# Nanobody edits against a rhodanese-related sulfurtransferase

The target was a rhodanese-related sulfurtransferase from Desulfurobacteriaceae.

Target sequence: MSIEILIENLKEAIKADKEKPLYGNVDLHRARELIKELGAFVLDVRPPEHVERENAEEIGIPGAVYIPYPELPENLDRLPKPKNHPILVGCKTGKLANRVAGFLEAMGYVNVYVLDGDIDNLIECHRAHTEG

Starting nanobody, numbered sequentially along the chain: QVQLAESGGGLVQAGGSLRLSCAASGRPLSDYSMGWFRQAPGKERDFVAGISRNGEYTYYADSVKGRFTITRDNYKNTLYLQMDSLKPEDTAVYYCKGRRPSTGSIRSYSVWGQGTLVTVSS

Folding the sequences together gives this model.
Amino acid sequence: MSIEILIENLKEAIKADKEKPLYGNVDLHRARELIKELGAFVLDVRPPEHVERENAEEIGIPGAVYIPYPELPENLDRLPKPKNHPILVGCKTGKLANRVAGFLEAMGYVNVYVLDGDIDNLIECHRAHTEG
Amino acid sequence: QVQLAESGGGLVQAGGSLRLSCAASGRPLSDYSMGWFRQAPGKERDFVAGISRNGEYTYYADSVKGRFTITRDNYKNTLYLQMDSLKPEDTAVYYCKGRRPSTGSIRSYSVWGQGTLVTVSS
């Protein structure tokens, strides 16, 4: 990636941030809206030691992918191809997910969101609504 | 479909060592990220150690870090857990888990072995 492409990517990401409150950090309610209404791609980046039960891919959230944070560079081909596809990144607290969001934005993704809080809350909500 | 079979469990004195093996058949182990889990009586299954498909990344629960070592030998199609400095609280049934990530329209799935009992006496 040339420096010129990187600059363009960052400009587009910053422009997109003007339409995203809190730089795309969303609570559980908004996260569920992004998934249900916009088809957001869910990216679970927790290291395995932080996964208490199941990761988002294992529970079967549609379109969800689990890539432990250290393995992200080797798994970029699993991300959505359209750079404007909405992506919701989650981890245990949102801190690691915000780092990943920055990486994605440098790659040219412009619709990146971060779940504020534990992605297990999203997983538990999905489990409750799809199985009982 | 991969099948997993654990072995190497047994009774050991506190401070001792054991090596667990998980033999895979049916599919190459290189397609899977692998892990060890354990379940003590009356408790939920807990994460112990994990290793990426190519072996480059290893992960450990805090309770075992520095004492346990996860390795894989993709040519022998086998996952290992070297357990050193064993404590009575390490007593559990140990399970091997393989997870194949989703690709295109093929969903991720996980497979578990049958478990091998490790008992650490004080």

All structures and binding effects here were computed predictions, with no experimental measurements behind them.

## Step 1: Y to V at position 57, Y to I at position 59

In the binder's CDR2, Y57 lay against target P70 and E71, hydrogen-bonding to the P70 backbone. Y59 rested on target P48, E49 and P70 and hydrogen-bonded to E71. Replacing both scored far below the starting baseline and left no reliable pose. The shorter side chains probably could not supply the tyrosines' broad faces or hydroxyls.

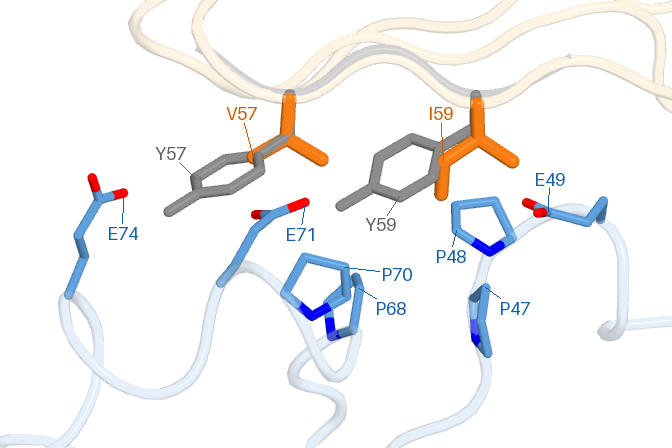
V57 and I59 overlaid on the earlier pose near target P48, P70 and E71, with old side chains gray, new ones orange and target residues blue. Throughout, dashed lines are the polar contacts of just the one model drawn; some don't hold up in repeat predictions, and the text doesn't count them.

## Step 2: Y to K at position 57

This edit removed only the binder ring covering target P70 and E71. The modelled interaction became much weaker, and placement was uncertain. Despite nearby glutamates, a positive charge apparently could not replace aromatic packing on proline.

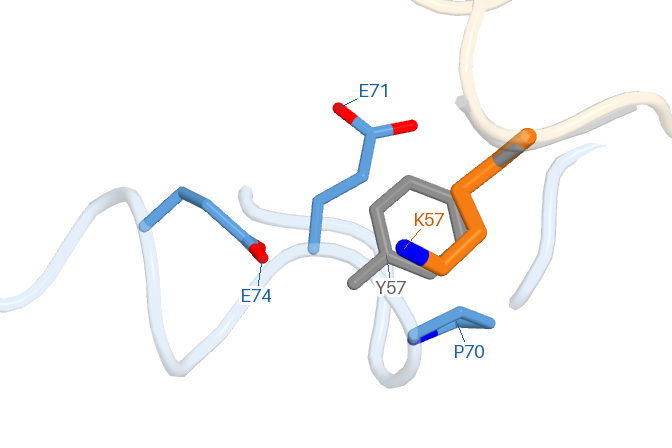
Y to K at position 57, with target P70, E71 and E74.

## Step 3: N to Q at position 54

Binder N54, in CDR2, only grazed target E74. Lengthening it scored level with the baseline and was not kept. Q54 made no lasting contact, suggesting a peripheral position.

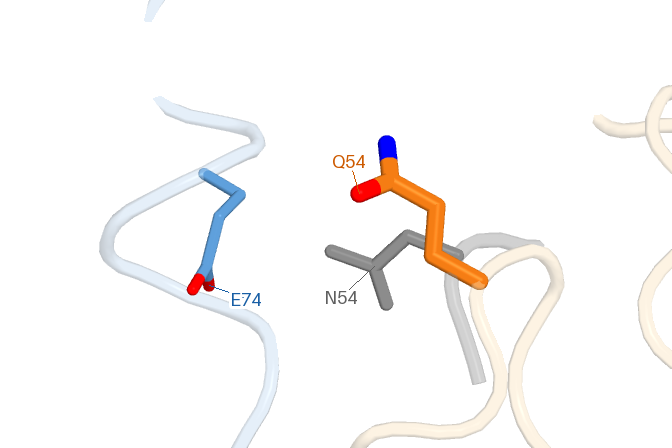
N to Q at position 54, beside target E74.

## Step 4: S to G at position 52, Y to R at position 57

Binder S52 sat against target E71, which Y57 also touched. The pair was far inferior by the score. With no dependable pose, lost tyrosine packing and added CDR2 flexibility both remained plausible causes.

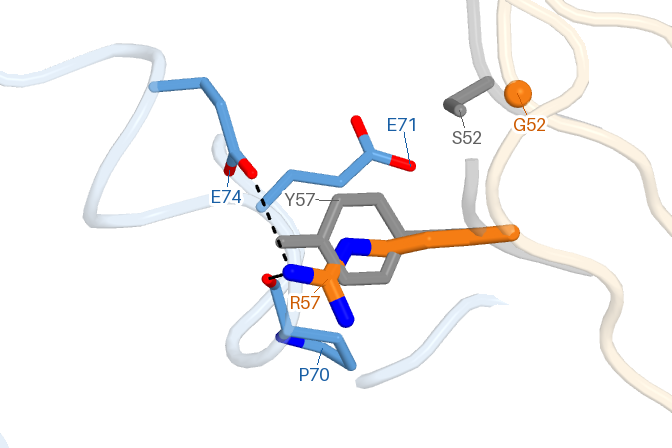
Binder G52 and R57 with target P70, E71 and E74.

## Step 5: Y to R at position 57, S to T at position 102

Binder Y57 covered target P70, while S102 in CDR3 hydrogen-bonded to target E57 and R78. These edits were expected to hurt. R57 preserved the tyrosine's contacts and added a salt bridge to target E74; T102 held E57 but lost R78. Poorer packing or that missing bond may have outweighed the new bridge.

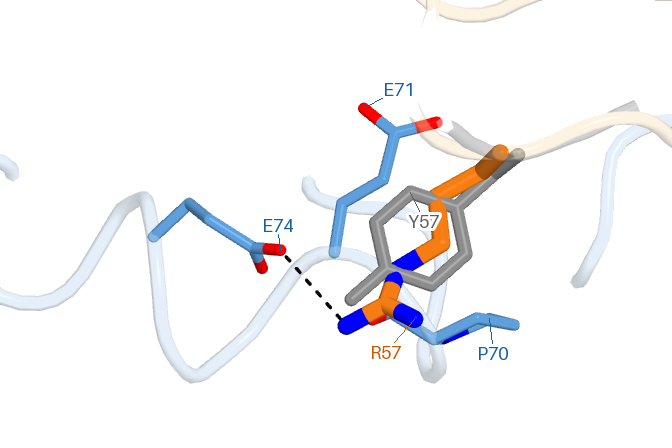
Y to R at position 57, with target P70, E71 and E74.

## Step 6: R to L at position 99

Binder R99, in CDR3, formed a salt bridge with target E57 and leaned on E58 and Y66. Leucine scored above it and entered the baseline. L99 kept the packing without the bridge, and binder S102 lost its bond to target R78. Packing apparently mattered more here than charge, perhaps because burying arginine is costly.

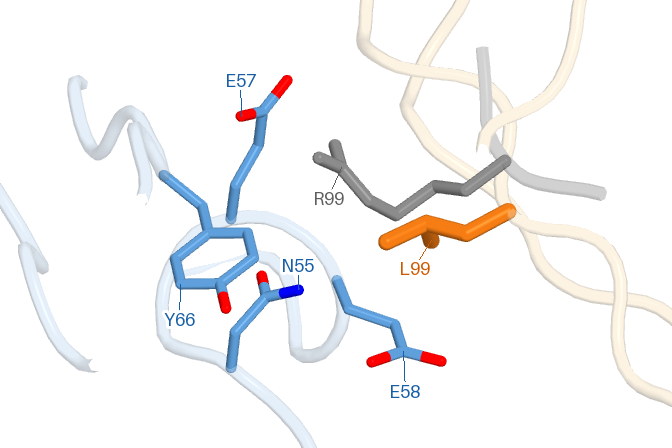
R to L at position 99, among target N55, E57, E58 and Y66.

## Step 7: R to P at position 107, S to L at position 110

In CDR3, R107 touched target G60 and S110 hydrogen-bonded to target E58. The modelled interaction was essentially unchanged, so the baseline stayed. P107 had no persistent contact, L110 rested against E58, and binder R53 gained a hydrogen bond to target N75. Gains and losses may have cancelled.

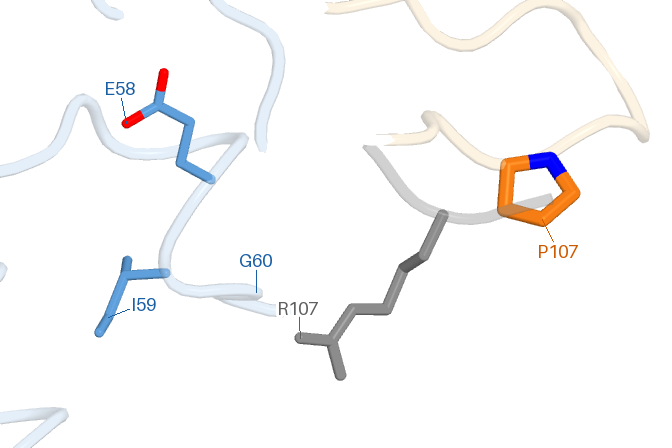
R to P at position 107, near target E58, I59 and G60.

## Step 8: D to K at position 31, S to A at position 110

Binder D31, in CDR1, had no regular target contact, whereas S110 bonded to target E58. Together the edits were expected to hurt badly, and no trustworthy pose emerged. The contacts did not explain this, since L110 had also lacked that hydrogen bond.

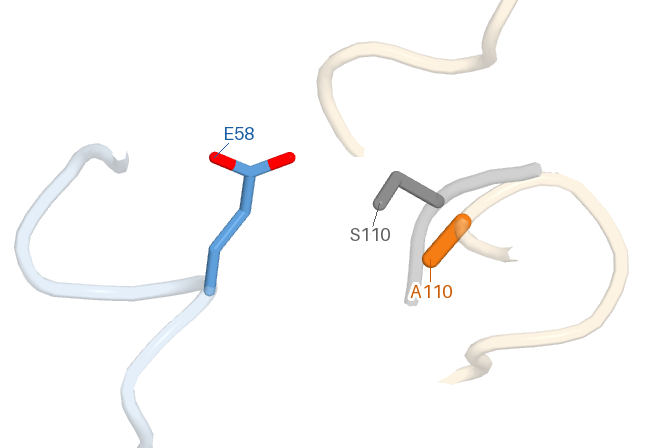
S to A at position 110, beside target E58.

## Step 9: P to K at position 101

Binder P101, in CDR3, brushed target E57 and R78. Lysine scored far below the baseline. Its positive charge lay near R78, suggesting repulsion, and losing proline may also have loosened the loop.

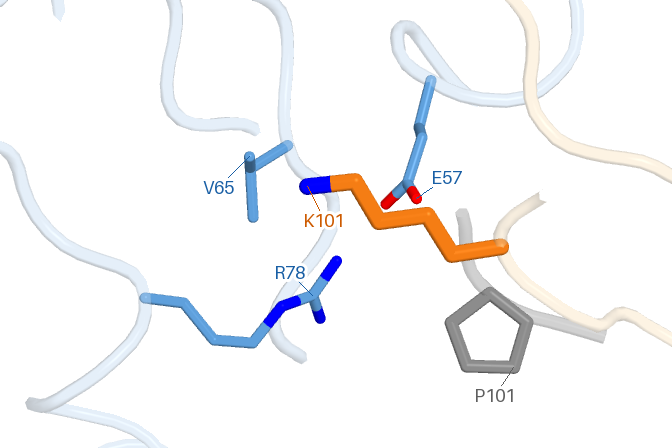
P to K at position 101, with target E57, V65 and R78.

## Step 10: Y to R at position 57, Y to F at position 59

Binder Y57 now touched target P70, E71 and E74, hydrogen-bonding to E74; Y59 covered P48 and P70 and bonded to E71. This variant was greatly inferior by the score and could not be placed reliably. Phenylalanine lacked the hydroxyl for E71, but its effect was inseparable from the arginine's.

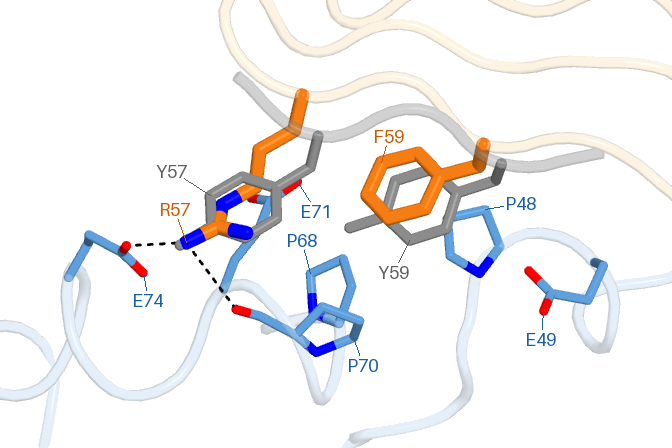
Binder R57 and F59 with target P48, P70, E71 and E74.

## Step 11: E to K at position 56, L to H at position 99

Binder E56, in CDR2, sat near the like-charged target E74, while L99 lay against E58 and Y66. The modelled interaction grew stronger, and both edits joined the baseline. K56 formed a salt bridge with E74, and H99 retained only the E58 contact. New hydrogen bonds linked binder N54 to target E74, the S102 backbone to R78, and S108 to the E57 backbone. Turning repulsion into attraction plausibly contributed, though neither edit was tested alone.

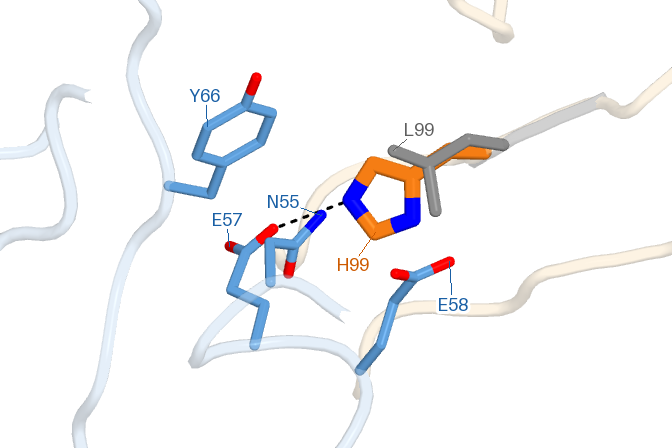
L to H at position 99, among target N55, E57, E58 and Y66.

## Step 12: H to Y at position 99, R to P at position 107

Binder H99 rested on target E58, and R107 by now had no stable contact. The pair was superior by the score and became the baseline. Y99 kept E58 and hydrogen-bonded to target N55 and E57, while P107 stayed unengaged. The bonds just gained by S102 and S108 disappeared. Tyrosine's longer reach offered a likely explanation, but proline could also have shaped the loop.

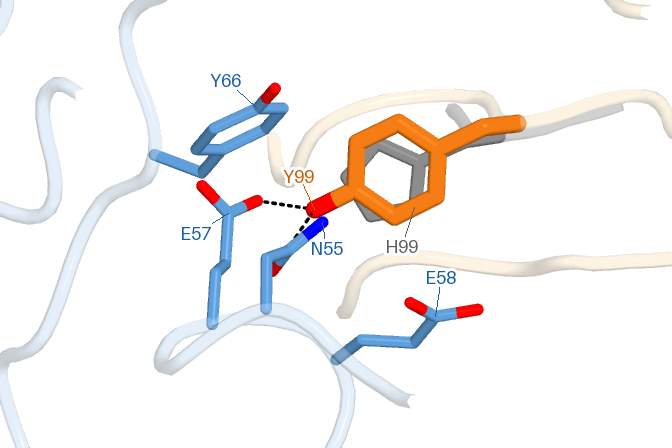
H to Y at position 99, among target N55, E57, E58 and Y66.

## Step 13: L to F at position 29, N to S at position 54

Binder L29, in CDR1, made no consistent target contact, and N54 only skimmed target E74. The edits were expected neither to help nor to hurt and were dropped. Neither replacement engaged the target, consistent with minor roles.

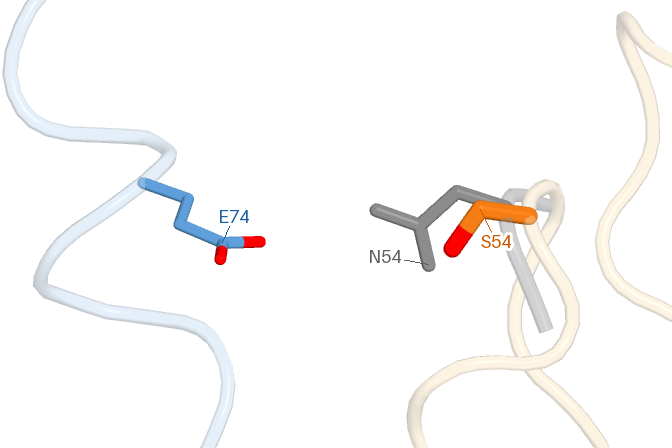
N to S at position 54, beside target E74.

## Step 14: Y to K at position 99, P to N at position 101

Binder Y99 contacted target N55, E57 and E58, while P101 lightly touched E57 and R78. Changing both made the modelled interaction far weaker. K99 formed a salt bridge with E57 and stayed against E58 but lost N55; N101 leaned on R78. Losing the tyrosine's bonds, the proline's rigidity or both could have been responsible.

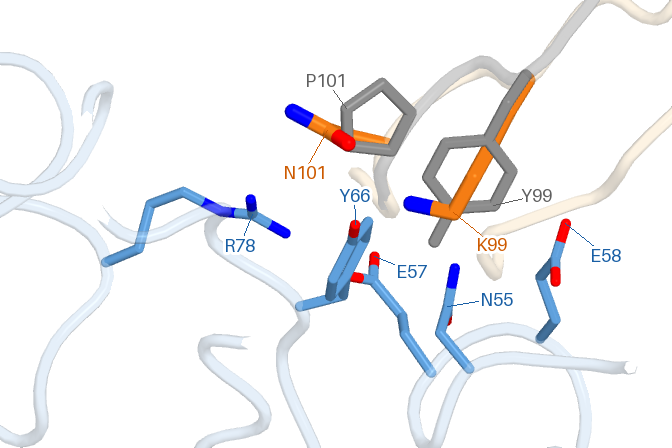
Binder K99 and N101 with target N55, E57, E58, Y66 and R78.

## Step 15: S to D at position 52, Y to K at position 59

Binder S52 grazed target E71, and Y59 bonded to it while covering P48, E49 and P70. The variant scored far below the baseline, with no credible pose. Aspartate may have repelled E71, and lysine probably matched the prolines poorly.

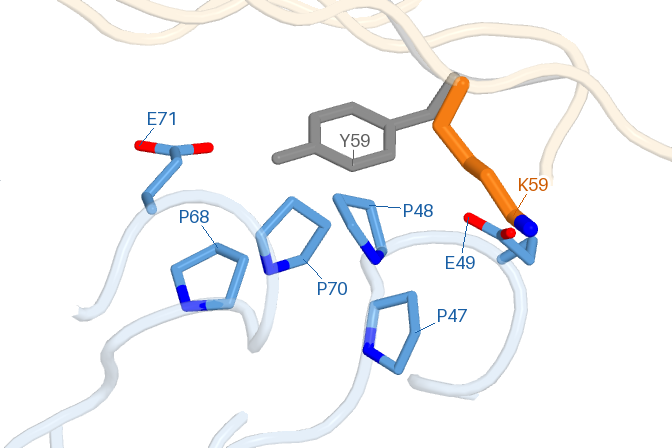
K59 overlaid on the earlier pose near target P48, E49, P70 and E71.

## The final design

The best design came from step 12 and scored far above the start, with a confidently predicted interface. It carried E to K at position 56, R to Y at position 99 and R to P at position 107.

Final sequence: QVQLAESGGGLVQAGGSLRLSCAASGRPLSDYSMGWFRQAPGKERDFVAGISRNGKYTYYADSVKGRFTITRDNYKNTLYLQMDSLKPEDTAVYYCKGYRPSTGSIPSYSVWGQGTLVTVSS

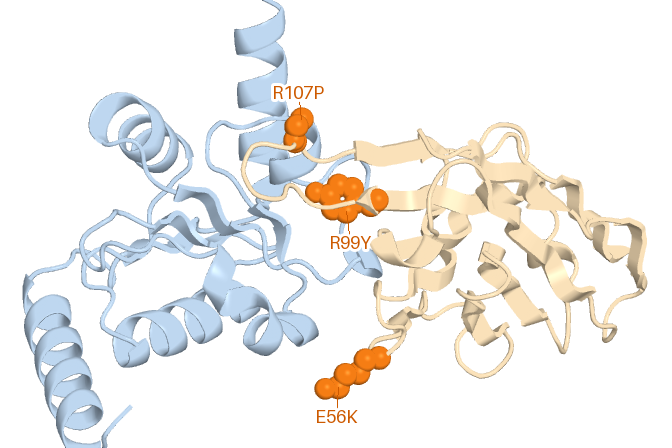
The final complex, with the target pale blue, the binder pale orange and side chains differing from the start as orange spheres.

## What the predictions favored

The predictions favored aromatic cover on the target's prolines: binder Y57 on P70, Y59 on P48 and P70 with a hydrogen bond to E71, and framework F47, never varied, on P48 and E49. Every variant replacing Y57 or Y59 scored lower.

Around target E57 and E58, the preferred binder had an uncharged side chain at position 99, ideally a tyrosine also reaching N55. Binder S102 and S108 contacted E57, while S110 and the untested K97 bonded to E58.

Positive charge appeared useful at binder position 56, facing target E74, but the acidic surface did not reward it everywhere. The predictions argued against basic residues at binder positions 57 and 99, and against replacing P101, particularly with a positive charge beside target R78.